The target is the Fimbria A protein of Gammaproteobacteria.

Target sequence: MEIKKITAVALFALATTGVAHAADQGNGKVTFYGSIVNAPCSIAPGVDDQKIPLGQVSNSDLANGGEQKAVDFTIDLQNCDDATKHTVTATFTGMAGVDGRLGITGEAKGASILLRDGSGKKIELGTPTTAQTLNGNANTLQFTAALKGDGTKDAPVEIGTGAFTAVTNFTLAYQ

Starting binder: QYIFFNSYQGDVEYSDDELKRYAISIYKAWKKAKADGYDAELNGFRKSNAEKLKKILGDIAEIKEDDDGTYTLILKAQ

The two are predicted to dock like this:
Amino acid sequence: MEIKKITAVALFALATTGVAHAADQGNGKVTFYGSIVNAPCSIAPGVDDQKIPLGQVSNSDLANGGEQKAVDFTIDLQNCDDATKHTVTATFTGMAGVDGRLGITGEAKGASILLRDGSGKKIELGTPTTAQTLNGNANTLQFTAALKGDGTKDAPVEIGTGAFTAVTNFTLAYQ
Amino acid sequence: QYIFFNSYQGDVEYSDDELKRYAISIYKAWKKAKADGYDAELNGFRKSNAEKLKKILGDIAEIKEDDDGTYTLILKAQ
């Protein structure tokens, strides 16, 4: 059978191709990625992987359920189909904190993240937001995040200092 | 018509207790999606997190490996 002859030739050819000469051409890789979805809107690039700094927050500001100044963030929707009236809700999931808030990880203790919608209404993890009517091609879902102490004046919780992070997923539902 | 988007989890490794706390909000989201008659998807999990969440959530959840090596948690309405 001739297959053994071909195998030897293939190994020989593989060993001699291009390694010394092609690598000096300054070659590189650029990757384009994304998805095609069946949705009234698309999410702008980067909106699904946001990093929102809450800054430095004094433990005294969190005492007895105190809350830092809220920090804005958005989910920007683009290319929305306005031929048919639609509404959208957002549902946030993540580590449960007290009172439906988003729990934190890291060295800091005794606090959690309070999420609110654009009307200032509290968002509880796992519960869809109030539906927002989509108008026109571009629509913005407005939110705030604020670190809030887990205690109250009547049931204080010690605030542990240190760095923290929190990650939440969101899910959009259109109707 | 319901459309599902999810944020990327990155390289976060959760403890078992943290994943149990994560599952609380996932369960709540699933109950709402089930009531409305649609499946929900959560993308971008590390394999270890997805497998542990599947164990915690039981039969309501399936996982699948995506092309980028991350895992999607699928919450079944039916």

Every structure and every judgement of binding here comes from computation, not from experiment.

## K32H

K32, on the binder's first helix, rests against target P128. What's the verdict on K32H?

Favourable: predicted binding improves, and this variant becomes the reference. H32 keeps P128 and adds target T127, perhaps because a flat ring lies along this loop better than a flexible lysine. Elsewhere, binder A29 gains a backbone hydrogen bond with target G126, while binder S7 loses its hydrogen bond to target N169.

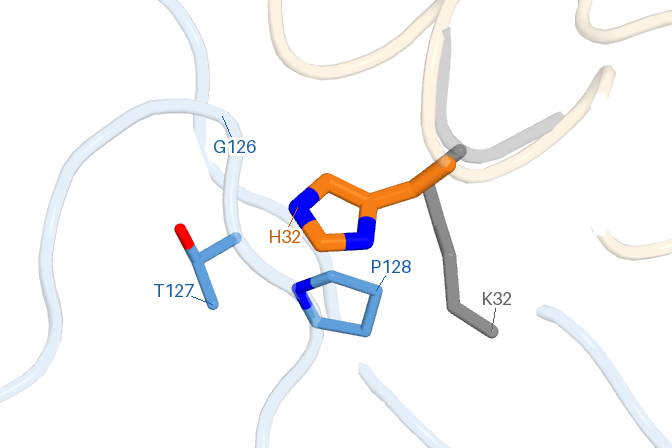
K32H beside target G126, T127 and P128, with the old side chain gray, the new one orange and the target's residues blue. In every panel, a dashed line is a polar contact in that particular model; some don't hold up in repeat predictions, and the text doesn't count them.

## E41R

On the binder's second strand, E41 has a backbone hydrogen bond to target T171. What would you expect E41R to do to binding, if anything?

Probably nothing: the prediction is about the same, and the reference stays. R41 only grazes T171, which suggests that neither the bond nor the charge here matters much.

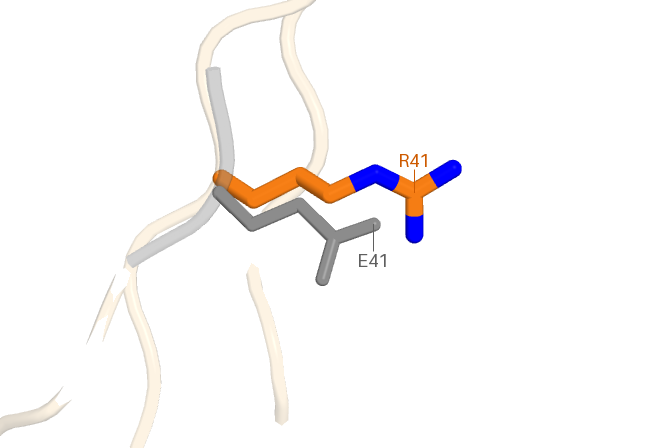
E41R, with no target residue near enough to be drawn.

## Y22S and E41H

Binder Y22, on the helix, lies against target G94 and M95 and hydrogen-bonds to N169. Binder E41 has its backbone bond to target T171. With Y22S and E41H together, is binding stronger or weaker?

Weaker, by prediction, so neither is kept. H41 preserves the backbone bond, but S22 hardly reaches G94 and M95. The binder shifts, bringing its L42 onto target T171 and its F45 onto target N169. Losing the tyrosine is the likelier cause, though the pairing leaves that unproven.

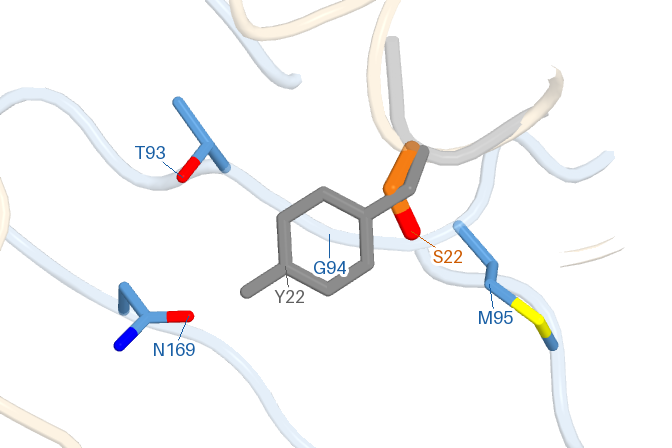
Y22S with target T93, G94, M95 and N169.

## Y2F and F5S

In the reference, binder loop residue Y2 brushes target A173, and F5, on the binder's first strand, brushes target T171. Should we expect Y2F with F5S to boost binding?

Yes, a boost is predicted, and both changes enter the reference. F2 settles against target T171 and A173, while S5 lightly touches target I43, D48 and F170. Better packing at position 2 or less bulk at position 5 could be responsible; this variant alone cannot separate them.

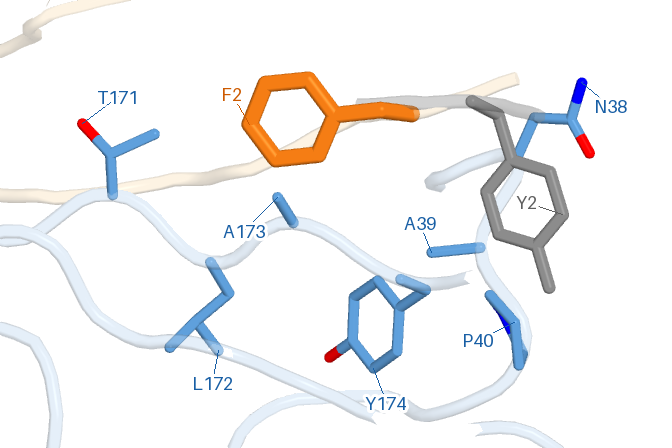
Y2F among target N38 to P40 and T171 to Y174.

## A40L

A40, on the binder's second strand, scarcely reaches target T171. What's the verdict on A40L?

Favourable, with stronger computed binding, so L40 joins the reference. Leucine sits against T171, probably bridging a gap that alanine leaves open. Binder Y14 also gains contact with target M95, while binder H32 slips off target T127.

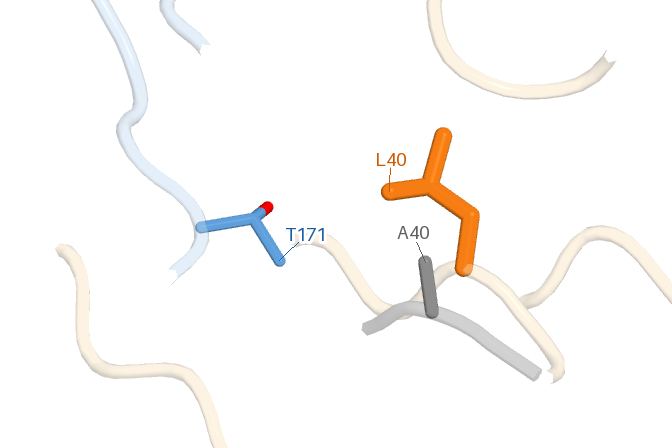
A40L next to target T171.

## S5K and K28H

Binder S5 skims target I43, D48 and F170. K28, on the binder's helix, forms a salt bridge with target E124, lies against G126 and hydrogen-bonds to T127. What would you expect from S5K with K28H?

Binding is predicted to weaken, and the reference stands. K5 only skims D48 and F170, H28 keeps just G126, and binder Y14 leaves target M95. A shorter, mostly uncharged histidine plausibly cannot replace lysine's polar bonds, although S5K may share the blame.

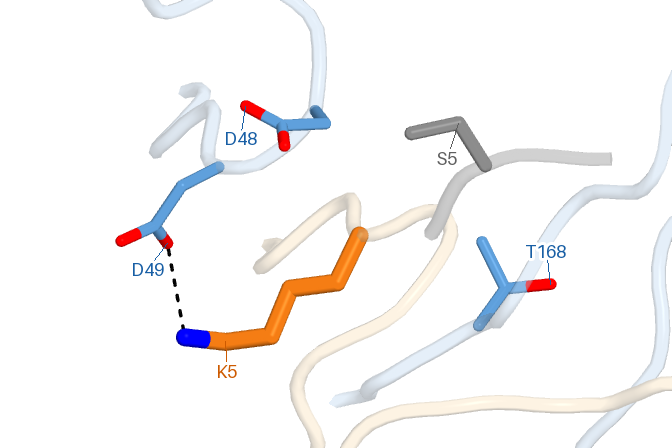
S5K near target D48, D49 and T168, with the old binder laid onto the new pose.

## Y22R

Binder Y22 covers target G94 and M95 and hydrogen-bonds to N169. Which word fits binding after Y22R, stronger or weaker?

Weaker, and the predicted loss is large, so tyrosine stays. The binder can no longer be placed reliably, leaving no new contacts to interpret. A flexible, charged arginine may be a poor substitute for a flat ring over glycine and methionine.

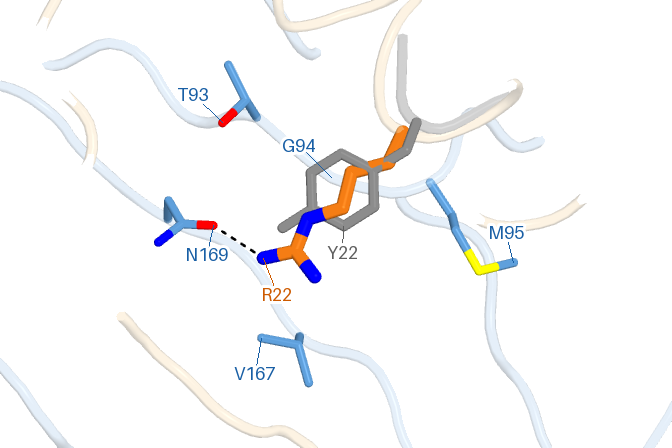
Y22R with target T93, G94, M95, V167 and N169.

## F2Y

Binder F2 now makes only glancing contact with target L172, A173 and Y174. Should we expect a boost from F2Y, which restores the hydroxyl?

No, expect about the same binding; the reference keeps F2. Y2 meets target N38, A39, P40 and Y174 and forms a backbone hydrogen bond with Y174, while binder Y38 loses target A173. More contacts need not mean a better design. Since either ring serves, the earlier paired gain probably owes more to F5S.

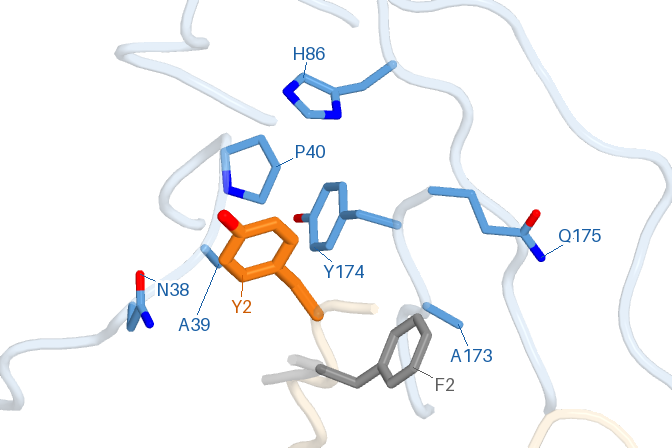
F2Y among target N38 to P40, H86 and A173 to Q175.

## A29G and F45Y

A29, on the binder's helix, sits against target G126, their backbones hydrogen-bonded. F45, on the binder's second strand, grazes target N169. What's the verdict on A29G with F45Y?

Unfavourable, with weaker modelled binding, and both are dropped. G29 only brushes target T91 and G126, and Y45 still grazes N169. Binder H32 regains target T127, while binder Y14 loses target M95. Glycine removes a methyl group and tends to loosen helices, which could explain the decline, but its effect is not isolated.

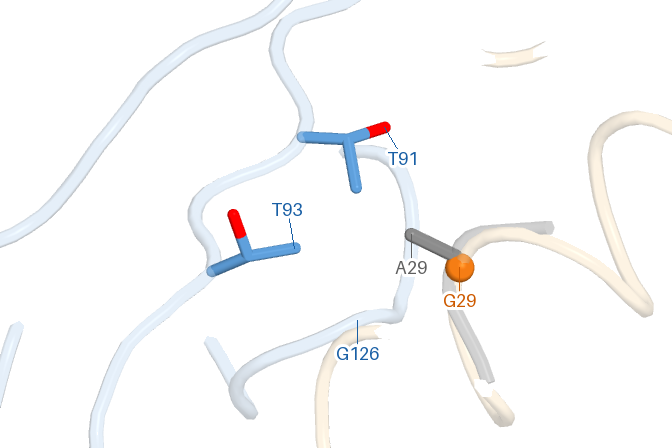
A29G beside target T91, T93 and G126.

## Y22F and K28H

Binder Y22 lies on target G94 and M95 and bonds to N169, while binder K28 engages target E124, G126 and T127. What would you expect Y22F with K28H to do?

Probably weaken binding, according to the prediction, so the reference is unchanged. The pose moves, with F22 against target T93 and G94 and H28 against G126 alone. Binder Y14 loses target M95 and T105. Both changes remove polar bonds, so either could be costly.

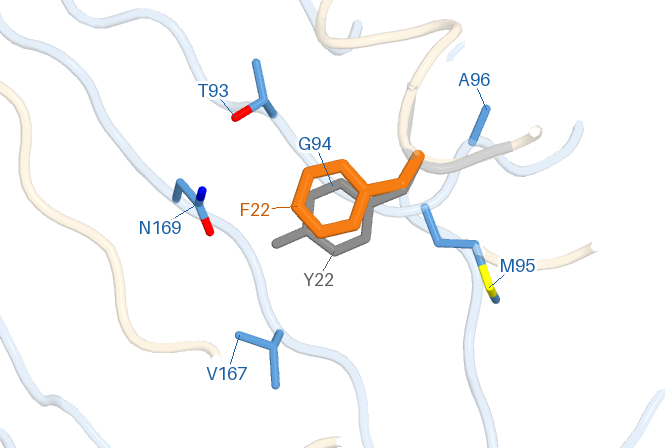
Y22F with target T93 to A96, V167 and N169.

## S5V and A29Q

Binder S5 lightly touches target I43, D48 and F170, and binder A29 holds its contact and backbone bond with target G126. Is binding stronger or weaker with S5V and A29Q?

Weaker, as modelled, and neither carries forward. V5 skims target F170 and T171. Q29 keeps its hold on G126, adds target T91 and T93, and hydrogen-bonds to T171, and binder H32 regains target T127. However, binder Y14, Y22 and Y38 lose target T105, M95 and A173, respectively. Fitting the larger glutamine may disturb packing elsewhere, though valine could contribute.

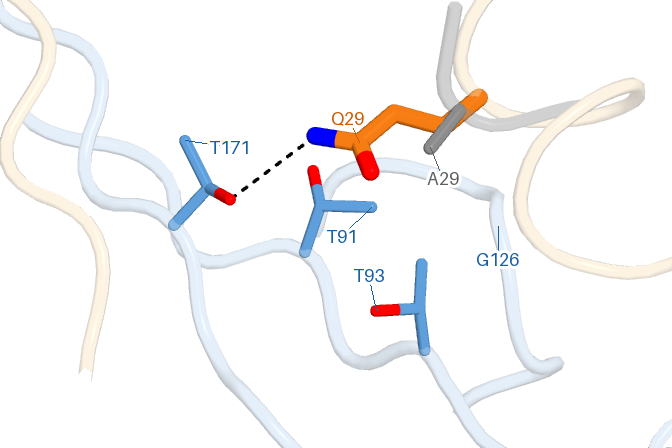
A29Q among target T91, T93, G126 and T171.

## Y8Q

Y8, in a binder loop, just reaches target V167. Should we expect Y8Q to boost binding?

No, predicted binding is about level, and Y8 stays. Q8 rests on target D49, and binder Y14 loses target M95. That same loss appears in several weaker variants, so it probably does not explain them by itself.

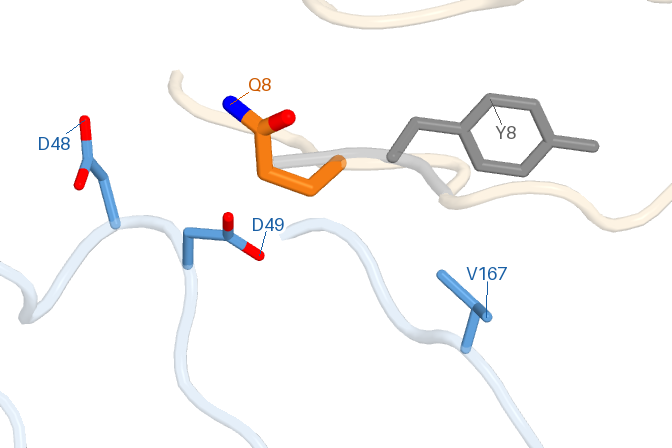
Y8Q near target D48, D49 and V167.

## S5I

Binder S5 has only faint contact with target I43, D48 and F170. What's the verdict on S5I alone?

Neutral: computed binding is essentially unchanged, and the reference keeps serine. I5 finds no lasting partner on the target, and binder Y14 again leaves target M95. This tolerance hints that K28H and A29Q were the costlier halves of their pairings with position 5.

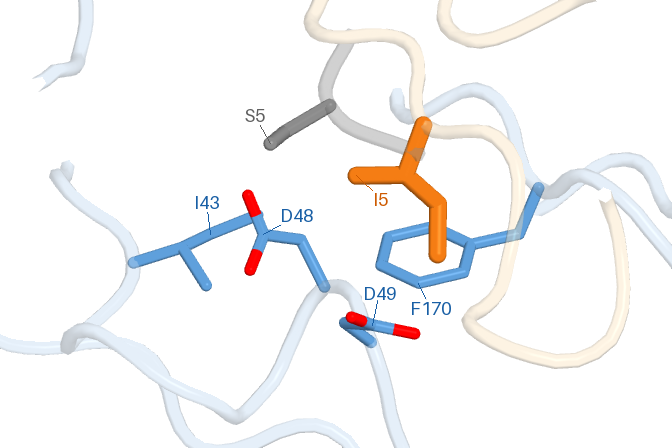
S5I with target I43, D48, D49 and F170.

## E18F

E18, on the binder's helix, leans on target M95. What would you expect E18F to do, if anything?

The prediction is weaker binding, so E18 remains. F18 contacts target M95 and T105, and binder F4 gains target L172, but binder Y14 loses both M95 and T105. A ring normally suits methionine, yet here it may simply crowd out a neighbour already using that surface.

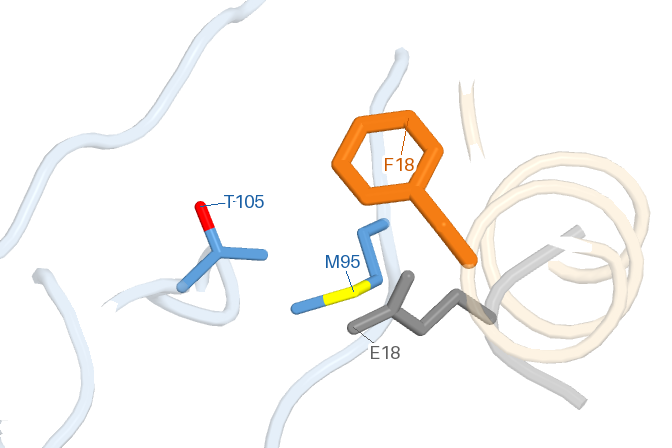
E18F beside target M95 and T105.

## S7A and L40A

Binder loop residue S7 brushes target D48 and V167, and binder L40 sits against target T171. With S7A and L40A, which is it, stronger or weaker?

Weaker in the prediction, and the reference holds. A7 meets target N169, but A40 hardly reaches T171, and binder Y14 loses target M95. Because A40L helped on its own, undoing it is the likely cause.

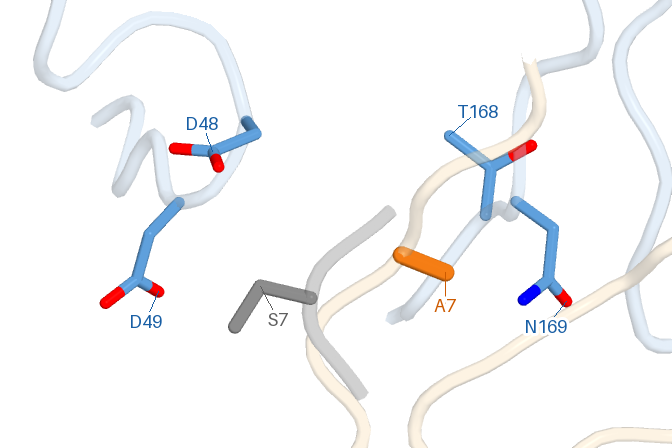
S7A near target D48, D49, T168 and N169.

## F4Y and D67P

F4, on the binder's first strand, skims target F170, T171 and L172. Binder loop residue D67 has no consistent target contact. Should we expect F4Y with D67P to boost binding?

Yes, a boost is predicted, and this variant becomes the reference. Y4 lies against L172, and although P67 finds no regular partner, binder D68 now meets target Y33. Tyrosine may seat the strand better, or proline may stiffen the loop in a useful shape. Neither can take the credit alone.

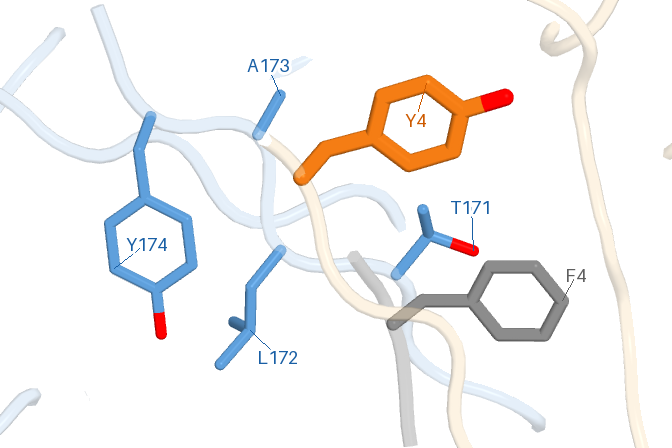
F4Y beside target T171 to Y174, with the old binder laid onto the new pose.

## What does this target want?

The best design overall carries Y2F, F4Y, F5S, K32H, A40L and D67P. Its predicted binding is far better than that of the starting binder, and its interface is modelled with confidence.

Final binder: QFIYSNSYQGDVEYSDDELKRYAISIYKAWKHAKADGYDLELNGFRKSNAEKLKKILGDIAEIKEDPDGTYTLILKAQ

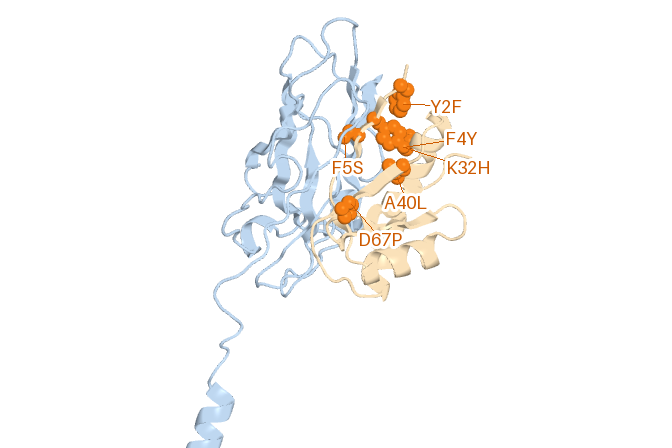
The final complex, with the target pale blue, the binder pale orange and the side chains that differ from the start as orange spheres.

The predictions favour a binder helix lying across two stretches of the target, T93 to A96 and E124 to P128. On the first, the clearest preference is for tyrosine at binder position 22, with its ring over target G94 and M95 and a hydrogen bond to N169. Binder E18 does better beside target M95 than phenylalanine does. Binder R21 and I24 contact target A96, and binder S25 bonds to the backbone of target G94, though these three binder positions are never varied.

On the second stretch, the predictions favour histidine at binder position 32, against target P128. They also lean toward lysine at 28, to pair with target E124, and alanine at 29, close to target G126, although that evidence comes from paired changes.

Along the target strand from N169 to Y174, they favour leucine at binder position 40 against target T171, accompanied by aromatic rings at binder positions 2 and 4. Either phenylalanine or tyrosine serves at 2. Binder positions 5, 8 and 41 each tolerate a quite different side chain, though serine appears preferable to phenylalanine at 5.

Above all, the predictions argue against arginine at binder position 22. They also discourage giving up the helix's polar bonds, shrinking binder L40, and adding bulk that gains local contacts at a neighbour's expense.